# Reading a nanobody interface, edit by edit

The target is a protein from Bacilli that contains a type I restriction-modification DNA specificity domain; the sequence shown may be just one domain of it.

Target sequence: MTETLKYLPFELSDTRYFKLHSTSSGIDKVRLKITNDQEYFPYITRTDKNNGCDMFVGKQDKPLDKGNSITIGLDTQTVFYQPTDFYTGQNVQILESKFMTKNIALFLIPLIKKQLVLLNWGGNGATLGRLRVKKIVLPVDEKMNLIGNTWIVL

The binder is a 124-residue nanobody, numbered sequentially along its chain rather than by an antibody scheme.

Starting binder: QVQLVESGGGLVQAGGSLRLSCAASRRNLDIDVMAWFRQAPGKEREFVAKILWPYNHPTYGDSVKGRFTISRDNAEYLVYLQMDSLKPEDTAVYYCAAGSLKNYGNSESNYDYWGQGTQVTVSS

Backbone model:
């Protein structure tokens, strides 16, 4: 007997599950430093190509954003899972979660994109503040807790 | 269990070309990097090329830069190694490998899954 999953709405800013914030780096492409490092990091912009990655860069004079997170271009509706630490260009937002995995991110991405489309349709545009209060419908267990590992069923 | 299957090896004259393929026996969402290594008789296994899956970003060993091209099928866990301008020094068993991006190494220890290998022989 297959158990029917129950779904409840959750705000994208619900701190029990999510941390939604602007990028830690925000480096203009023309200000990127050319370095000779052993380790290079993806430079995430609002492009829809190559998982949002414009190029790889060595260490910069800005903090990295932590991997295992989702990058969001609000106006471009570009939403991607970043498996590793990264730098960004301007106007990139970051969604983190203590429960984040690649599979959970793949589940969340279309839900986030839907909210961006709806915000842009409303004529007021998508902003971080407006996105923070949007709700997405997520599966819960019998105790009404968010079900992390079982979100990715098929 | 992920299994990797190489194909496309063979005998070719120096200056010629071959294209190797590597396919996962089943799709696995935890694979973030696929790579090629090679081992010539009496030598240690050598990094040839890798592709960082989410970014479609290739990296090459110094001995093959400009001659080899790694690429992927966007919809599949399928990777290719196009080998042009082949030299007798390229003669080796070529292995496909796969792993996660947790460690960005070119070392064998960074890869969790390995194929059985395919022989490439370049005659002079």
């Amino acid at each position: 007997m297959t158990e029917t999953l129950k779904y409840l709405p959750f705000e994208l800013s619900d701190t029990r599950y999510f941390k939604l914030h602007s990028t830690s780096s925000g480096i203009d492409k023309v200000r990127l430093k050319i370095t000779n490092d052993q380790e290079y990091f993806p430079y995430i912009t609002r492009t829809d190509k190559n998982n949002g990655c414009d190029m790889f860069v060595g260490k910069q004079d800005k903090p990295l954003d932590k991997g295992n997170s989702i990058t969001i271009g609000l106006d471009t509706q570009t939403v991607f899972y970043q498996p590793t630490d990264f730098y960004t260009g301007q106007n990139v937002q970051i969604l983190e979660s203590k429960f984040m995995t690649k599979n959970i991110a793949l589940f969340l991405i279309p839900l986030i994109k839907k909210q961006l489309v709806l915000l842009n349709w409303g004529g007021n545009g998508a902003t971080l503040g407006r996105l923070r209060v949007k709700k997405i419908v997520l599966p819960v267990d019998e105790k009404m807790n968010l079900i992390g590992n079982t979100w990715i069923v098929l | 269990q992920v299994q990797l299957v190489e194909s496309g090896g063979g005998l070719v004259q120096a200056g010629g070309s071959l294209r190797l393929s590597c396919a996962a026996s089943r799709r696995n969402l935890d694979i973030d990097v696929m790579a090629w290594f090679r081992q010539a008789p009496g030598k240690e296994r050598e990094f040839v090329a890798k592709i960082l899956w989410p970014y479609n970003h290739p990296t090459y060993g110094d001995s093959v830069k400009g001659r080899f091209t790694i690429s992927r099928d966007n919809a599949e866990y399928l990777v290719y190694l196009q080998m042009d301008s082949l030299k007798p020094e390229d003669t080796a068993v070529y292995y496909c490998a796969a792993g996660s991006l947790k460690n960005y190494g070119n070392s064998e220890s960074n890869y969790d899954y390995w194929g059985q290998g395919t022989q490439v022989t370049v005659s002079s």

The site on the target combines strand residues Pro42, Ile44, Phe56 and Gln82, loop residues Tyr40, Asn50, Asn51, Cys53, Pro83 and Thr84, and the helix residue Lys102. The nanobody meets it with three loops: CDR1 lies near Lys102, CDR2 around Phe56, and CDR3 against Pro83 and Thr84.

All structures and binding effects here are computed, not measured. Each design edits the running best, initially the starting binder, and is compared with it. Edited positions always belong to the binder.

## Design 1

Problem: What happens with Leu29Asn in CDR1 and Tyr55Ser in CDR2?

Solution: Predicted affinity falls sharply, and no reliable pose emerges. In the starting binder, Leu29 makes a backbone hydrogen bond to target Lys102. Tyr55 packs against target Pro42, Asn51, Cys53 and Phe56 and hydrogen-bonds to Gln82. Serine keeps a hydroxyl but lacks the ring's surface and reach, a likely cause, although the two edits cannot be separated.

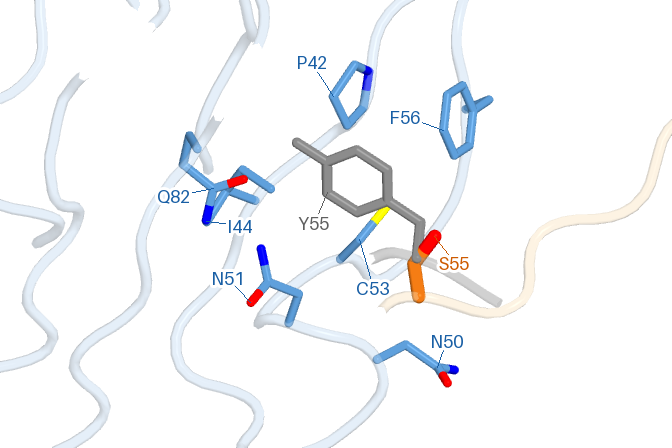
Tyr55Ser is overlaid on the earlier pose near target Pro42, Phe56 and Gln82, with the old side chain gray, the new one orange and target residues blue. Dashes in these pictures mark polar contacts in a single prediction; only those that persist from model to model count as bonds in the text.

## Design 2

Problem: How does the binder fare with Tyr55Asp and Asn56Ile, both in CDR2?

Solution: It is a much poorer predicted binder, and its placement on the target is uncertain. Binder Asn56 only grazes target Asn50, so it has little contact to lose. Aspartate at 55 replaces a broad ring with a short, charged group, probably costly to bury beside target Pro42 and Phe56.

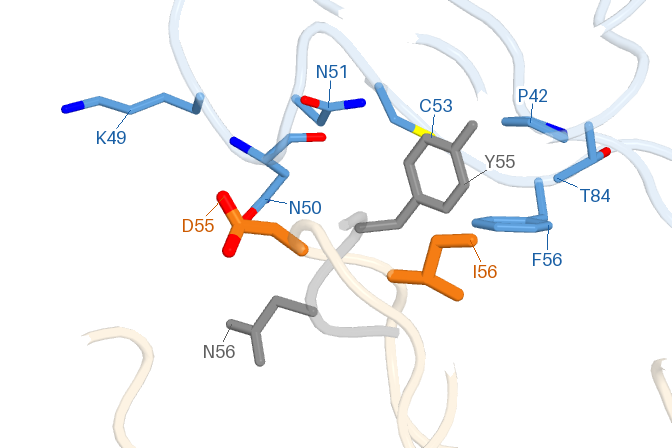
Tyr55Asp and Asn56Ile are overlaid on the earlier pose near target Asn50, Cys53 and Phe56.

## Design 3

Problem: What follows from Leu29Tyr and Asp32Trp in CDR1?

Solution: The pair is predicted to diminish binding. Asp32's salt bridge with target Lys102 gives way to tryptophan packing on Tyr81, Pro83 and Lys102. Binder Tyr29 merely brushes target Lys102 and Asn103, without the backbone hydrogen bond. The added packing apparently fails to repay the lost polar interactions.

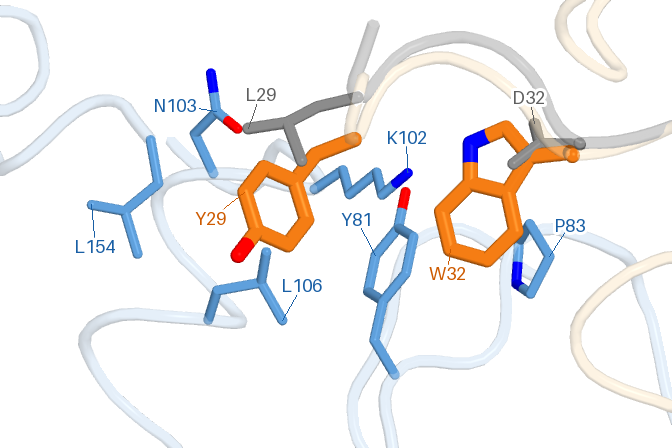
Asp32Trp and Leu29Tyr appear with target Tyr81, Pro83, Lys102 and Asn103.

## Design 4

Problem: What is the effect of Pro54Gln and Tyr55Val in CDR2?

Solution: Predicted affinity is far lower, and the binder has no dependable pose. Valine is hydrophobic, but it cannot span tyrosine's contacts or offer a side-chain hydrogen bond to target Gln82. Replacing Pro54, which rests on target Asn51, may also loosen the loop.

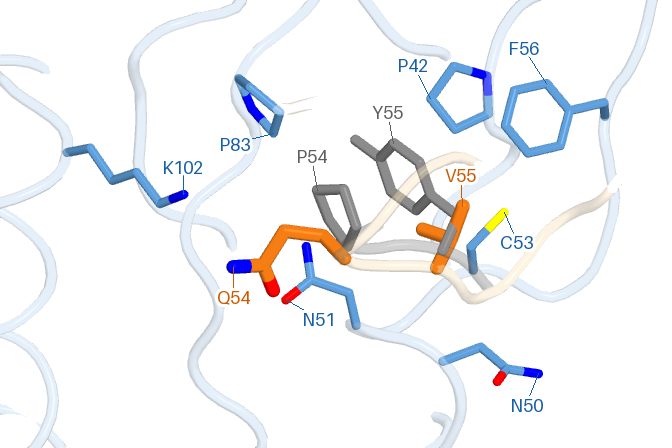
Tyr55Val and Pro54Gln are overlaid on the earlier pose near target Pro42, Asn51 and Phe56.

## Design 5

Problem: How does predicted affinity respond to Leu29Ile in CDR1 and Tyr55Arg in CDR2?

Solution: Predicted affinity falls steeply, again without a trustworthy pose. Isoleucine is a modest change at a position that binds through its backbone, so suspicion rests on arginine. It has length and hydrogen-bond donors, but a flexible, charged chain seems a poor substitute for a ring against target Pro42 and Phe56.

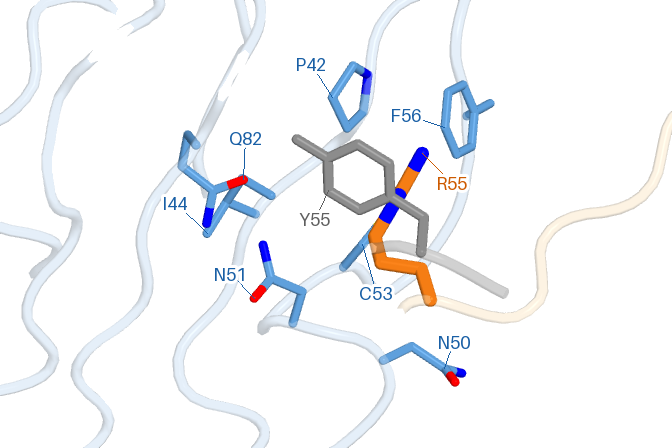
Tyr55Arg is overlaid on the earlier pose near target Pro42, Cys53, Phe56 and Gln82.

## Design 6

Problem: What happens with Tyr55Trp in CDR2 and Tyr104Leu in CDR3?

Solution: This design is a better predicted binder and becomes the running best, carrying both edits forward. Trp55 keeps the packing on target Pro42, Cys53 and Phe56 and the hydrogen bond to Gln82, while trading Asn51 for Pro83 and Thr84. Leu104 has no stable contact, whereas Tyr104 lies against target Thr84.

Elsewhere, binder Leu29 loses its backbone hydrogen bond, Pro54 leaves target Asn51, and Asp32 now only grazes target Lys102. The larger ring, which still donates a hydrogen bond, plausibly outweighs these losses, though its effect is not isolated.

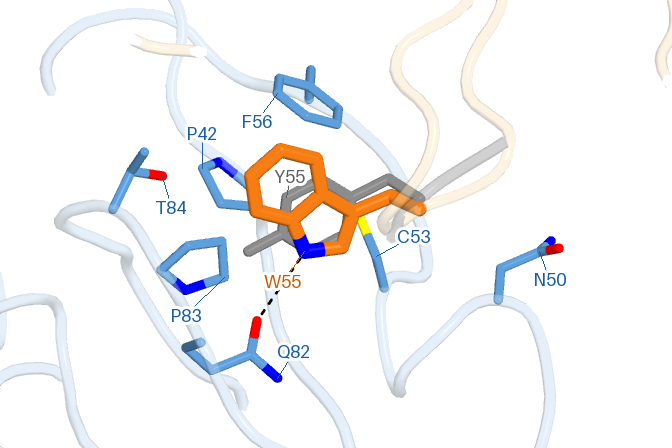
Tyr55Trp appears among target Pro42, Cys53, Phe56, Gln82, Pro83 and Thr84.

## Design 7

Problem: What follows from Leu29Arg in CDR1 and Leu104Tyr in CDR3?

Solution: Predicted affinity is essentially unchanged, so neither edit is kept. Both leucines lack stable contacts in the running best. Arg29 makes a backbone hydrogen bond to target Lys102 and another hydrogen bond to Asn103, while Tyr104 brushes target Thr84. Exposed hydrogen bonds compete with water, which may explain why they bring no net gain.

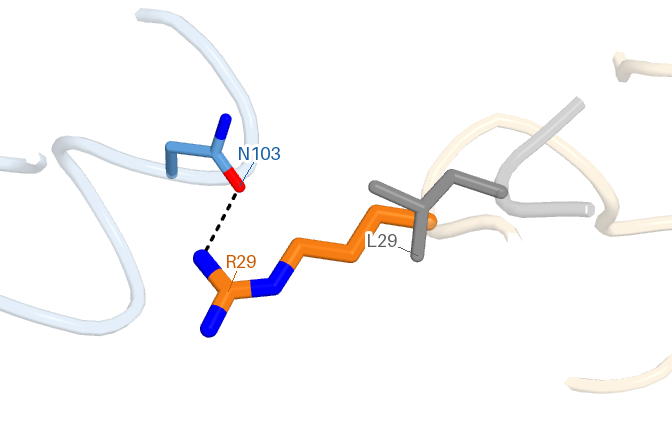
Leu29Arg appears beside target Asn103.

## Design 8

Problem: How does the binder fare with Leu52Val in CDR2 and Leu104Tyr in CDR3?

Solution: Predicted affinity is much lower. Val52 packs on target Phe56, as leucine does, and Tyr104 gains a contact with the same ring. The shorter, branched valine may fit less well or alter the loop, but the contacts do not explain so large a drop.

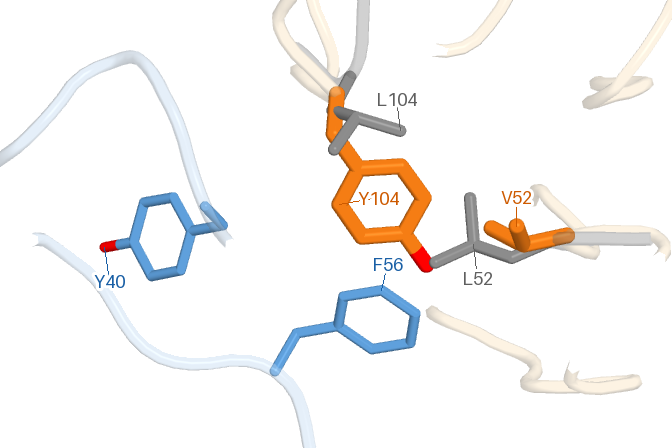
Leu104Tyr and Leu52Val appear near target Tyr40 and Phe56, with the earlier binder overlaid on the new pose.

## Design 9

Problem: What is the effect of Asp32Tyr in CDR1 together with Leu104Tyr in CDR3?

Solution: These edits are predicted to diminish binding. Tyr32 packs on target Pro83 and Lys102, where aspartate has only a light touch on the lysine. Position 104 makes no lasting contact before or after. As in design 3, an aromatic residue at 32 adds packing yet accompanies a loss, suggesting that negative charge suits this spot beside Lys102.

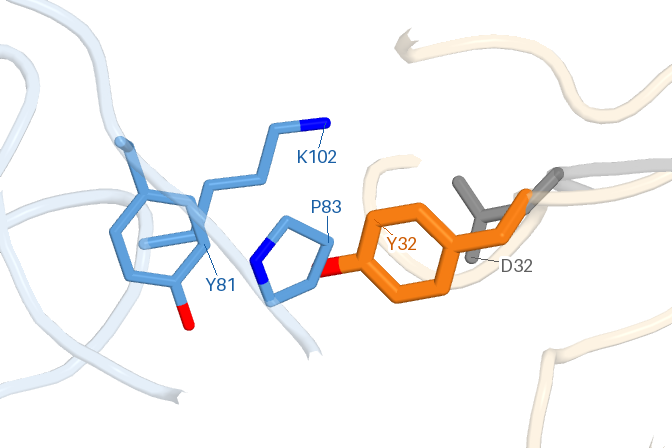
Asp32Tyr appears with target Tyr81, Pro83 and Lys102.

## Design 10

Problem: What happens with Leu52Val in CDR2 and Asn106Asp in CDR3?

Solution: The result is a poorer predicted binder. Val52 loses leucine's contact with target Phe56, and binder position 106 has no stable contact in either form. The pose shifts: Trp55 gains packing on target Asn51, Leu104 meets target Phe56, and His57 hydrogen-bonds to the backbone of target Asp54. These gains apparently do not make up for the original fit.

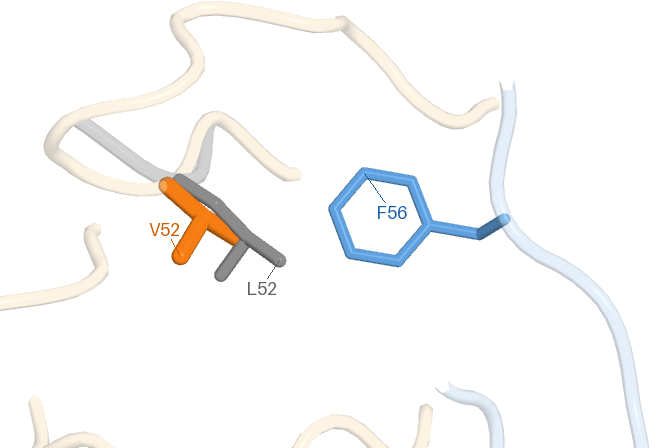
Leu52Val appears with target Phe56.

## Design 11

Problem: How does predicted affinity respond to Asn28Ser in CDR1 and Asn110Asp in CDR3?

Solution: Predicted affinity stays about level, and the running best stands. Neither position holds a steady contact with the target before or after. Exchanging small polar residues away from the contact surface plausibly matters little.

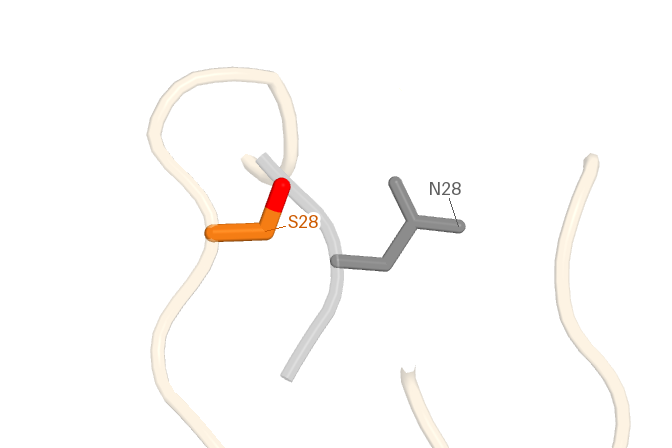
Asn28Ser appears with no target residue close enough to draw.

## Design 12

Problem: What follows from Asn56Thr in CDR2 and Leu101Asp in CDR3?

Solution: Predicted affinity falls a long way, and no convincing pose is found. Binder Asn56 just skims target Asn50, whereas Leu101 packs on target Pro83 and Thr84. The likelier cause is aspartate, which removes that nonpolar cover and puts a charge against a proline ring, though the threonine may contribute.

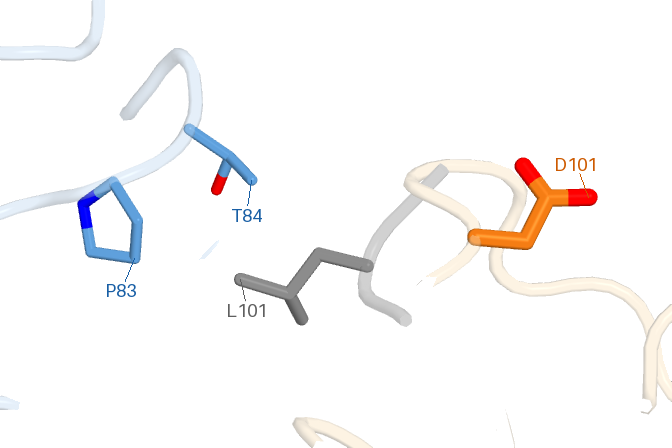
Leu101Asp is overlaid on the earlier pose beside target Pro83 and Thr84.

## Design 13

Problem: How does the binder fare with Leu104Tyr and Asn106Asp, both in CDR3?

Solution: The pair is predicted to boost binding, and both edits enter the new running best. The restored Tyr104 only brushes target Tyr40, and Asp106, like the asparagine it replaces, has no stable contact. These contacts do not explain the gain, and neither edit can claim it alone. In this model, binder Asp32 forms its salt bridge with target Lys102, and Pro54 packs on target Pro83.

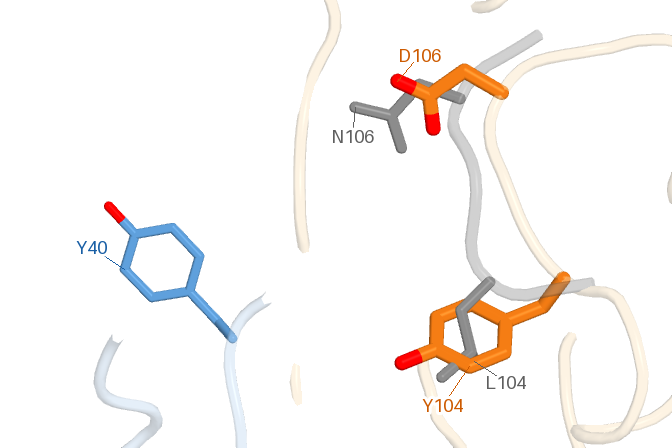
Leu104Tyr and Asn106Asp appear with target Tyr40.

## Design 14

Problem: What is the effect of Pro54Leu and Trp55Ser in CDR2?

Solution: This is a far poorer predicted binder, whose pose cannot be assigned reliably. Serine cannot reproduce tryptophan's broad packing from target Pro42 to Thr84, and is probably too short to reach Gln82. Leucine also removes the rigid proline lying on target Pro83. The result echoes design 1, which likewise puts serine at 55.

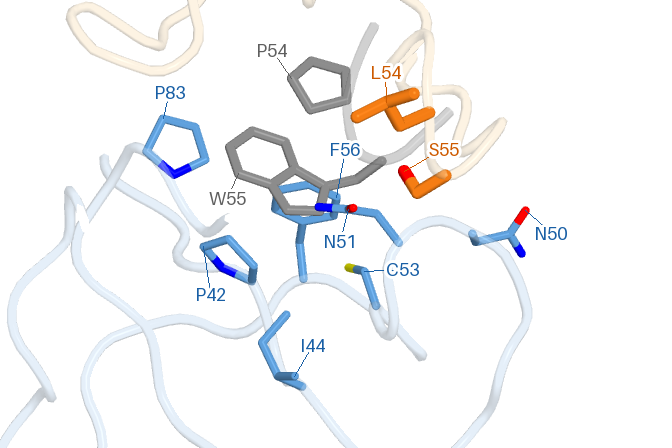
Trp55Ser and Pro54Leu appear near target Pro42, Cys53, Phe56 and Pro83.

## Design 15

Problem: What happens with Leu52Val and Trp53Ala in CDR2?

Solution: Predicted affinity is lower. Val52 again loses the contact with target Phe56, although binder Pro54 picks up packing on target Asn51. Position 53 has no steady target contact in either form, so any cost of removing its ring is probably indirect, perhaps through the loop's shape.

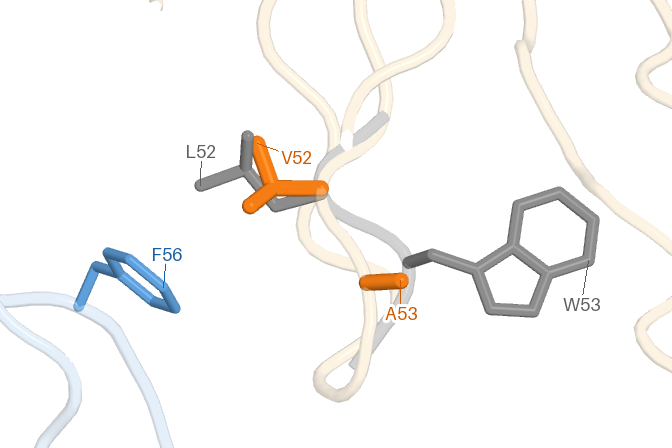
Leu52Val and Trp53Ala appear with target Phe56.

## Design 16

Problem: What follows from Leu29Arg in CDR1 and Leu52Val in CDR2?

Solution: Predicted affinity falls markedly. Leu29 grazes target Lys102; arginine grazes Lys102 and Asn103 without the hydrogen bonds of design 7. Val52 loses touch with target Phe56. Every design containing this valine loses ground, whatever its partner edit, which suggests that leucine's shape matters here.

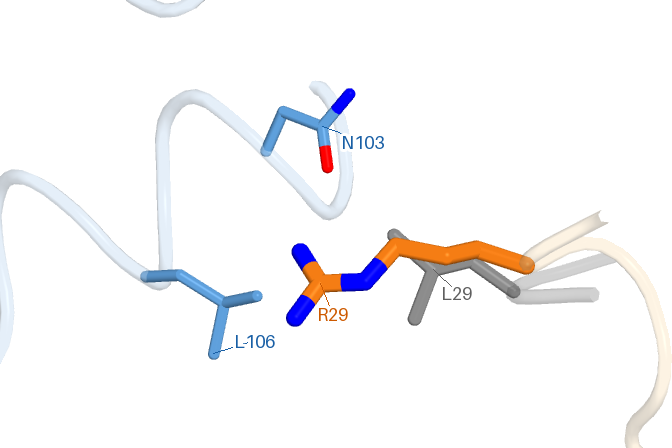
Leu29Arg appears with target Asn103 and Leu106.

## What this target wants from a binder

The overall best is design 13, a much better predicted binder than the start, with an interface modelled at moderate confidence. Its net edits are Tyr55Trp and Asn106Asp, since position 104 returns to tyrosine.

Final binder: QVQLVESGGGLVQAGGSLRLSCAASRRNLDIDVMAWFRQAPGKEREFVAKILWPWNHPTYGDSVKGRFTISRDNAEYLVYLQMDSLKPEDTAVYYCAAGSLKNYGDSESNYDYWGQGTQVTVSS

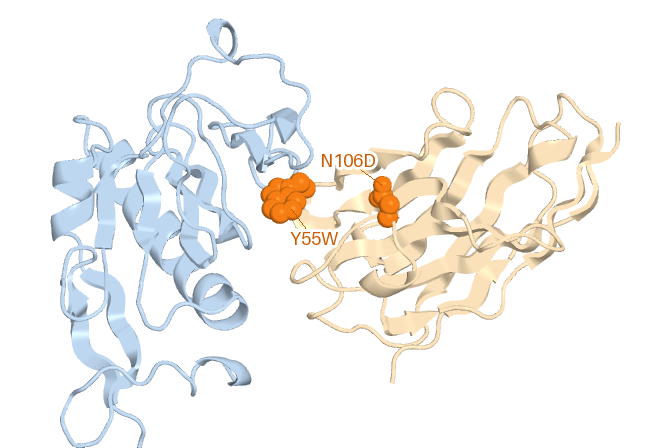
The final complex shows the target in pale blue, the binder in pale orange, and side chains that differ from the start as orange spheres.

Above all, the predictions favor a large aromatic side chain with a hydrogen-bond donor at binder position 55. Tryptophan there covers target Pro42, Cys53, Phe56, Pro83 and Thr84 while bonding to Gln82. Around it, the favored design sets Leu52 and His57 against target Phe56, Pro54 against Pro83, and nonpolar Leu101 against Pro83 and Thr84. Acidic Asp32 pairs with target Lys102. Binder Tyr104 and Asp106 are favored together, for reasons their contacts leave open.

Since the edits all come in pairs, these preferences are inferences. The predictions argue against small, aliphatic or charged replacements at 55, valine at 52, aspartate at 101, and exchanging the charge at 32 for an aromatic ring.